The target is the mRNA interferase MazF from Halobacteria, a member of a family of toxins that cut RNA.

Target sequence: MSSVSRGDVVWVTFPDPDDIPDEEFENPHPAVVVQNDTRNQRYDTTIVAPLTTSQDSPEEFADVAVPSTSEGVEEDSIAKLGMLSTVSVPGRIMDQSENSDVWKMGELSASKMNEIEARLEVLLGIA

The starting design was a 65-residue minibinder: SLYSMTPEELEAEIRRLEAELKRLGDSKVVNANGIVLPKNMRGFFQALYLLKKARRILAEKLAAQ

The two are predicted to dock like this:
């Protein structure tokens, strides 16, 4: 049974926009896995942060820049740490060909994930 | 809207989306992590999302008959 890993870039289906026309999220949408791998391997849910294009976002403490020159994203992006979501992996994470092992679209560097983790500590009131 | 299509129209749309996915999946690039991906990743996953949705709606309409 394949699972996602912390730092994976995946495409996620959020609640169906056709039931709520003109919602801000287009489906599917790119996101990065922020849940630790112990839970990723044990459970069918994970926690993701959406990735938006840097052109659409003002600078905020909850926004972390994700440059495409160093990170496994299609274009320069912003990780939106104020919009964390718990999602079902088999139910909401897209794969390329309906085969296991092809849902991973990229990954963020260890340095970027450490930056994200430090921001989450503050946002969640841990530090 | 997929919801307004008849089963026959949905079957035609599913065939169209399957062909589009094959076309989009034939063009590949390798990203900075060495992962092989569709060149048009947004288009590929949008078509895949619509295909899965069309199949679900068709199954619902057939079950309601």
């Amino acid at each position: 049974m394949s699972s996602v890993s912390r730092g994976d870039v995946v495409w996620v289906t959020f609640p169906d926009p056709d039931d709520i026309p003109d919602e801000e999220f287009e489906n599917p949408h790119p996101a990065v896995v922020v849940q630790n791998d112990t839970r990723n391997q044990r459970y069918d849910t994970t926690i993701v942060a959406p990735l938006t294009t840097s052109q659409d976002s003002p600078e905020e403490f909850a926004d972390v820049a994700v440059p495409s020159t160093s990170e496994g994203v299609e274009e320069d992006s912003i990780a939106k740490l104020g919009m964390l979501s718990t999602v079902s992996v088999p139910g909401r994470i897209m794969d390329q060909s309906e085969n296991s092992d092809v849902w991973k679209m990229g990954e963020l560097s260890a340095s970027k994930m450490n930056e994200i983790e430090a921001r989450l500590e503050v946002l969640l009131g841990i530090a | 809207s997929l919801y307004s299509m008849t089963p026959e129209e949905l079957e035609a749309e599913i065939r169209r989306l399957e062909a589009e996915l094959k076309r989009l999946g034939d063009s590949k690039v390798v990203n900075a992590n060495g992962i092989v991906l569709p060149k048009n990743m947004r288009g590929f996953f949008q078509a895949l999302y619509l295909l899965k949705k069309a199949r679900r709606i068709l199954a619902e309409k057939l079950a309601a008959q």

The site comprised strand residues of the target, including Trp11, Met105 and Glu107, and loops bearing Asp16, Pro28, Met94 and Asp95. The binder faced it with two short strands and its second helix. All structures were computer models, and every effect on binding was predicted from them, not measured. Each variant was compared with the baseline, the best design up to that point.

## Variant 1: position 46

Gln46→Thr, in the binder's second helix, was predicted to be neutral. Glutamine had only brushed target Glu26, Asn27 and Pro28, and the shorter threonine still grazed Pro28, so little seemed to be at stake. The baseline stood.

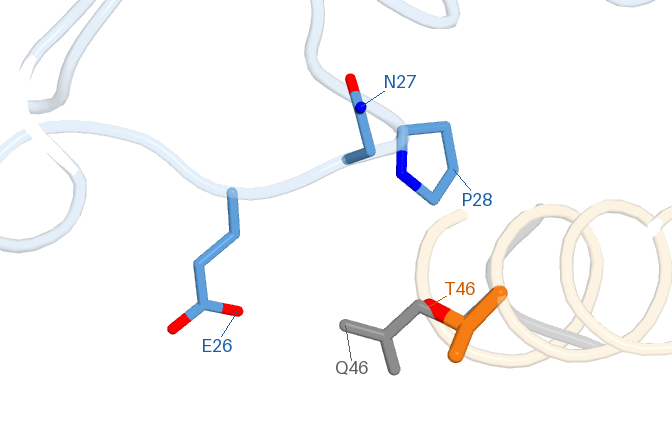
Gln46→Thr near Glu26, Asn27 and Pro28, with the old side chain gray, the new one orange and target residues blue. The close-ups each come from a single predicted structure, whose polar contacts are dashed; the text follows the consensus of the predictions, so the two can differ.

## Variant 2: position 52

Lys52→Arg, further along that helix, gave a predicted gain and entered the baseline. Lysine had hardly reached target Glu98, whereas arginine formed a salt bridge with target Asp95 and hydrogen-bonded to its backbone. Its branched guanidinium group probably suited this acidic loop, although contacts also shifted elsewhere.

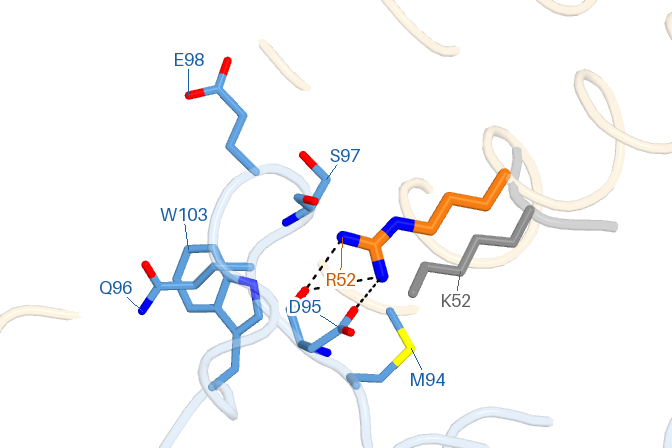
Lys52→Arg beside target Asp95 and Glu98.

## Variant 3: positions 33 and 49

Asn33→Asp/Tyr49→His ranked far lower and was discarded. Asn33, in the loop between the binder's strands, had lain against target Gly106 and hydrogen-bonded to the Glu107 backbone. Helical Tyr49 had rested on target Asn27 and Pro28. The variant could not be placed reliably, and the loss could not be assigned to either mutation.

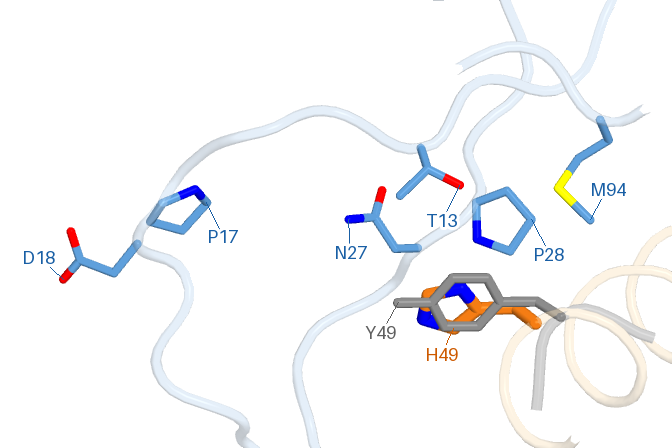
Tyr49→His with target Thr13, Asn27 and Pro28.

## Variant 4: position 31

Asn31→Val, in the first strand, was predicted to be deleterious and was dropped. Asparagine had hydrogen-bonded to the backbone of target Met105. Valine's side chain cannot do this, a plausible cause, though the model gave no trustworthy pose to confirm it.

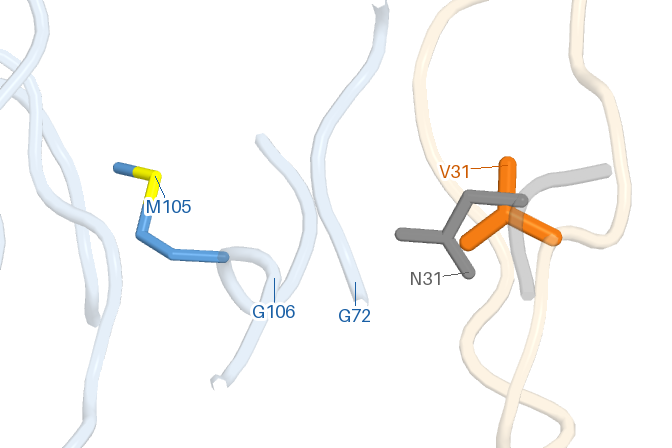
Asn31→Val near target Gly72, Met105 and Gly106.

## Variant 5: positions 3 and 45

With Tyr3→Arg/Phe45→Met, predicted affinity rose, and both mutations were kept. In the N-terminal loop, arginine gave up tyrosine's hydrogen bond to target Asp18 and found no lasting partner. In the second helix, methionine retained phenylalanine's packing on target Trp11 and Met94 but exchanged Trp103 and Met105 for Val102.

The flexible methionine may have let the binder settle differently: its Ala32, Met41 and Tyr49 gained packing, while Arg52 lost its backbone hydrogen bond. Neither mutation was tested alone.

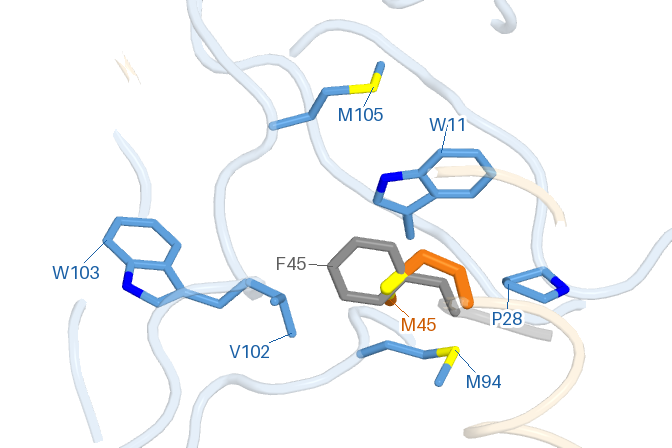
Phe45→Met among target Trp11, Met94, Val102 and Trp103.

## Variant 6: positions 42 and 57

Arg42→Tyr/Ile57→Tyr, both in the second helix, ranked about level, so the baseline was retained. Tyr42 lost arginine's salt bridge and backbone hydrogen bond to target Glu74, but stayed on Trp11 and added packing on Pro30, Thr53 and Glu75, perhaps an even trade. Position 57 went from no stable contact to grazing target Asp22.

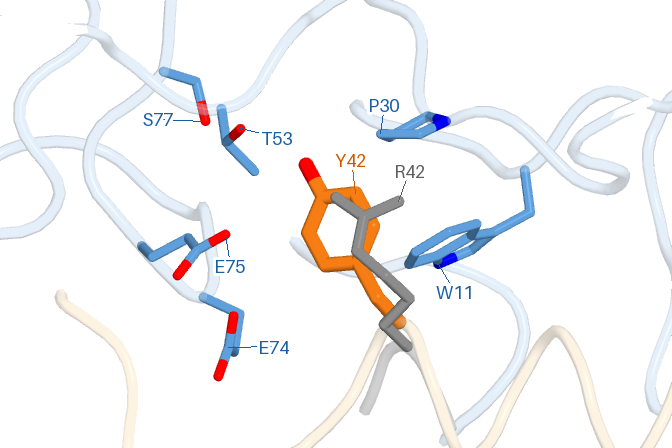
Arg42→Tyr with target Trp11, Pro30, Glu74 and Glu75.

## Variant 7: position 2

Leu2→Met left predicted affinity essentially unchanged and was not adopted. Leucine had just skimmed target Asp22, and methionine made no persistent contact, as might be expected at the fringe of an interface.

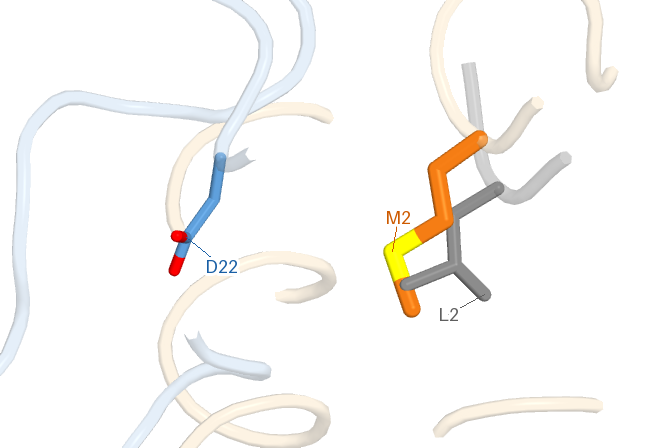
Leu2→Met near target Asp22.

## Variant 8: positions 37 and 46

Leu37→Ala/Gln46→Arg was neutral in the prediction and was set aside. Shortening Leu37, in the second strand, removed its packing on target Met105 and left only a light touch on Trp103. Arg46 reached further than glutamine and hydrogen-bonded to the backbone of target Asp22 and Asn27. The effects may have cancelled, or both may have been small.

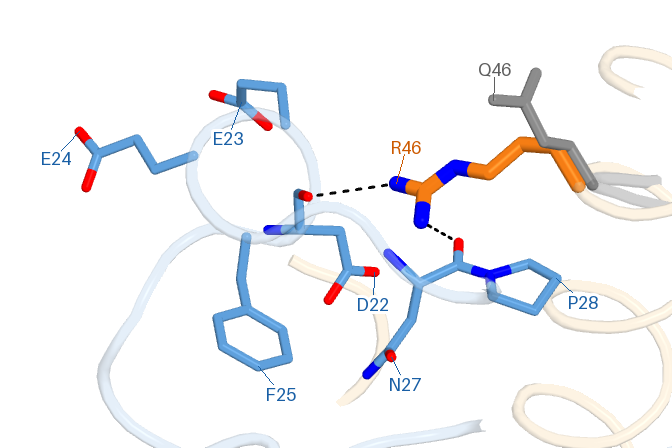
Gln46→Arg beside target Asp22, Asn27 and Pro28.

## Variant 9: position 44

Phe44→Trp, in the second helix, brought neither a predicted gain nor a loss. The larger ring packed on target Trp103 instead of Val102, apparently swapping one hydrophobic contact for a comparable one. Phenylalanine stayed.

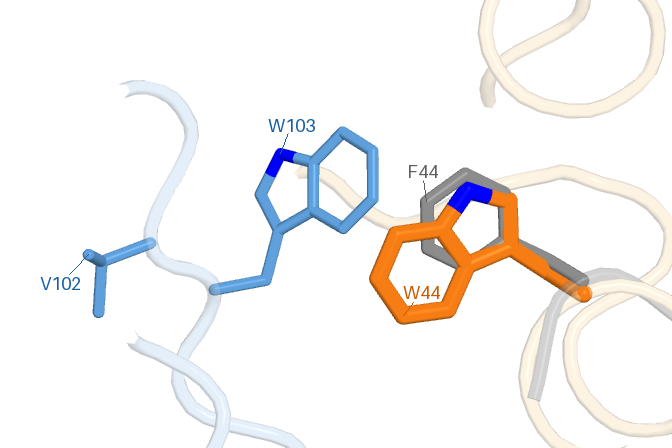
Phe44→Trp with target Val102 and Trp103.

## Variant 10: position 35

Ile35→Arg, in the second strand, was predicted to be beneficial and joined the baseline. Isoleucine had made only marginal contact with target Met105 and Gly106, while arginine packed along Lys104. This brought positive charges together, so the contacts explain the gain only partly. Packing between the long side chains may have outweighed the repulsion.

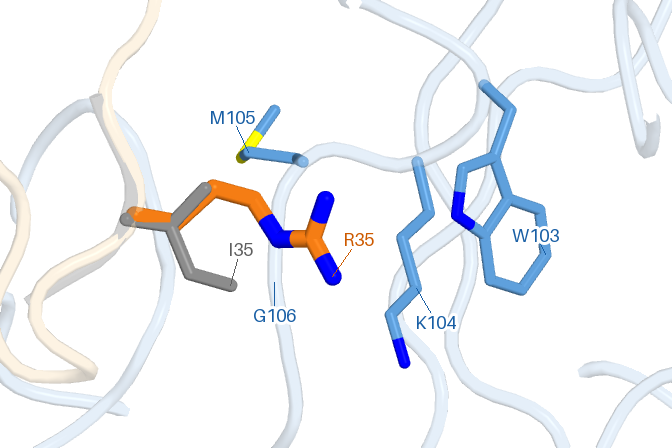
Ile35→Arg beside target Lys104, Met105 and Gly106.

## Variant 11: positions 33 and 40

Asn33→Ile/Asn40→Tyr ranked worse and was rejected. Isoleucine packed on target Gly72, Gly106 and Glu107 but lacked asparagine's hydrogen bond to the Glu107 backbone, and binder Ala32 lost its contact with target Glu71. Loop position 40 only grazed target Glu74 with either residue. The missing hydrogen bond was the likelier cause, although the pairing left this open.

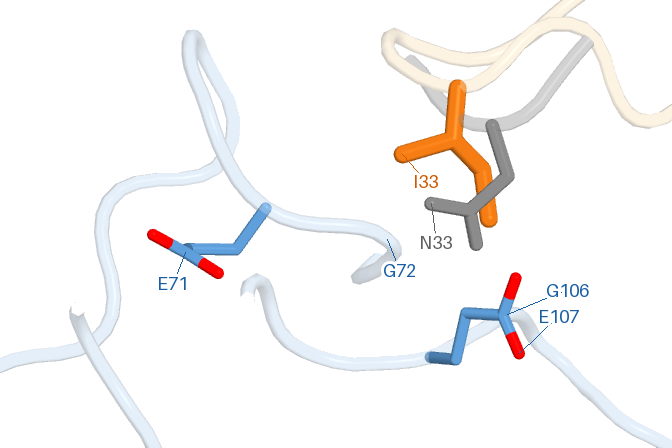
Asn33→Ile among target Glu71, Gly72, Gly106 and Glu107.

## Variant 12: positions 3 and 46

Arg3→Tyr/Gln46→Asp was predicted to be neutral and was not carried forward. Position 3 remained at the edge of target Asp18, and position 46 at the edge of Asn27 and Pro28. That tyrosine returned without an evident cost hinted that Met45 had mattered more in variant 5, though Asp46 clouded the comparison.

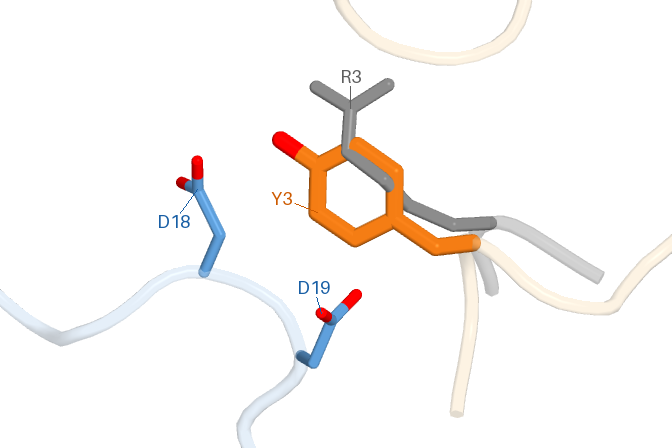
Arg3→Tyr near target Asp18 and Asp19.

## Variant 13: position 35

Arg35→His produced a predicted loss, so arginine remained. Histidine hydrogen-bonded to the backbone of target Met105 and avoided the like-charge pairing, but no longer packed on Lys104. Together with the isoleucine result, this suggested that a long side chain lying against Lys104 was the useful feature.

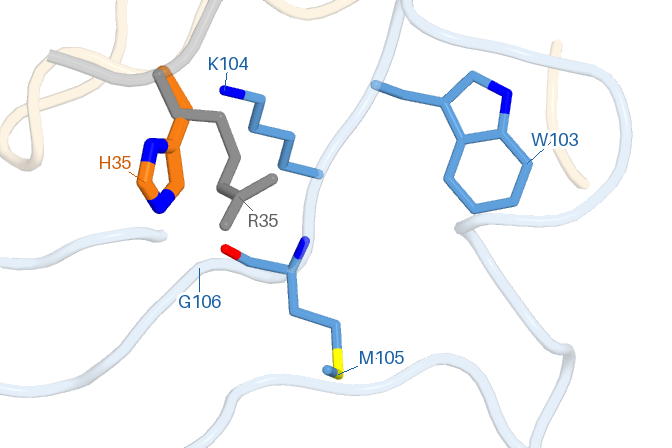
Arg35→His with target Lys104 and Met105.

## Variant 14: positions 41 and 49

Met41→Phe/Tyr49→Ser, both in the second helix, ranked much like the baseline and did not replace it. Phe41 kept methionine's packing on target Trp11 and Met105 and its backbone hydrogen bond to Glu74, while trading Val102 for Trp103. Ser49 still touched target Pro28 and Met94 but lost tyrosine's packing on Thr13 and Asn27 and its hydrogen bonds to Asp16 and Asn27. Binder Lys53 also lost its salt bridge to Asp16. The contacts did not explain why these losses cost so little.

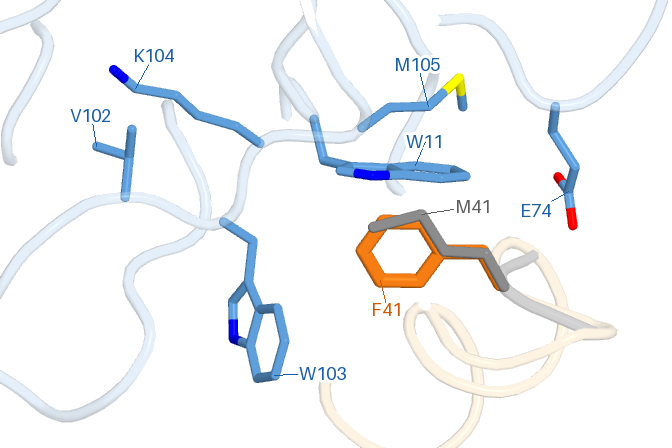
Met41→Phe among target Trp11, Glu74, Trp103 and Met105.

## Variant 15: position 45

With Met45→Glu, predicted affinity fell sharply, and methionine was kept. Glutamate still lay on target Trp11 and now touched Pro28, but both it and binder Tyr49 lost contact with target Met94. Placing a carboxylate on this greasy patch probably meant shedding water with no compensating charge partner.

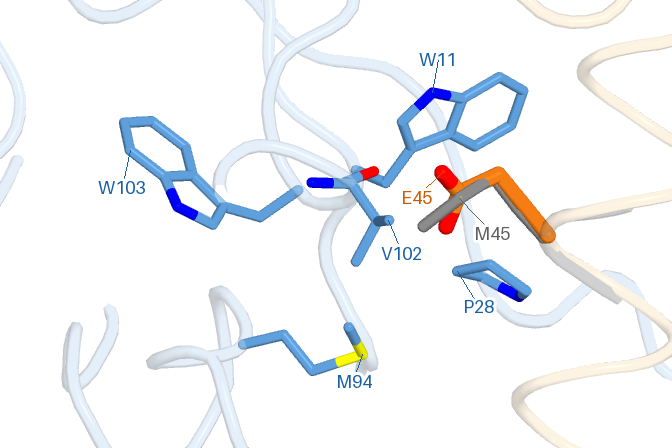
Met45→Glu with target Trp11, Pro28 and Met94.

## Variant 16: position 33

Asn33→Asp was predicted to be strongly deleterious and was discarded. The hydrogen bond to the backbone of target Glu107 vanished, a negative charge now sat near that glutamate, and binder Ala32 came away from target Ser70 and Glu71. Aspartate resembles asparagine in shape but lacks its donor group, so lost bonding and repulsion probably acted together. This mutation may also have sufficed for the loss in variant 3.

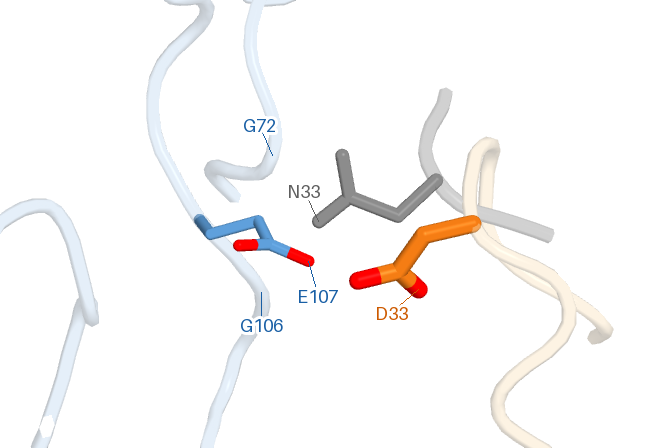
Asn33→Asp beside target Gly72, Gly106 and Glu107.

## The final design and its interface

The best design was variant 10, carrying Tyr3→Arg/Ile35→Arg/Phe45→Met/Lys52→Arg. It ranked far higher than the start, and its interface was modelled with confidence.

Final sequence: SLRSMTPEELEAEIRRLEAELKRLGDSKVVNANGRVLPKNMRGFMQALYLLRKARRILAEKLAAQ

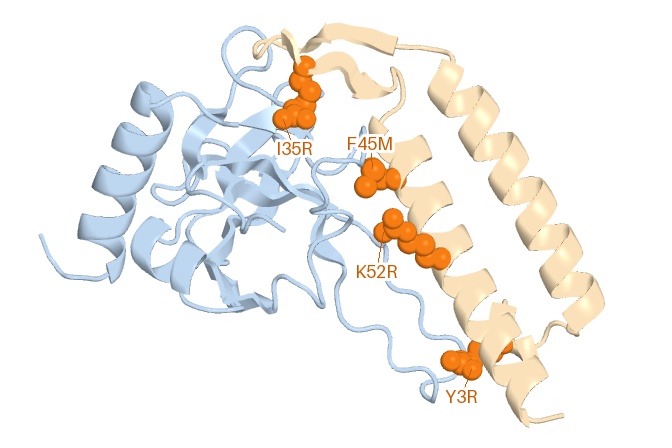
The final complex, with the target pale blue, the binder pale orange and side chains that differ from the start as orange spheres.

The predictions favored a hydrophobic center, with binder Met41 and Met45 on target Trp11 and Met45 also reaching Met94. Beside it, they favored asparagines at binder positions 31 and 33, hydrogen-bonding to the backbone of target Met105 and Glu107. Arginine was preferred at position 52, paired with target Asp95, and at position 35, lying along Lys104.

Binder positions 2, 44 and 46 appeared tolerant, as did 37, 41, 42 and 49 within the pairs tested, despite their contacts. The predictions argued most strongly against acidic side chains at positions 33 and 45. They also disfavored histidine at 35, valine at 31 and, less certainly, isoleucine at 33, where added packing did not seem to replace a hydrogen bond.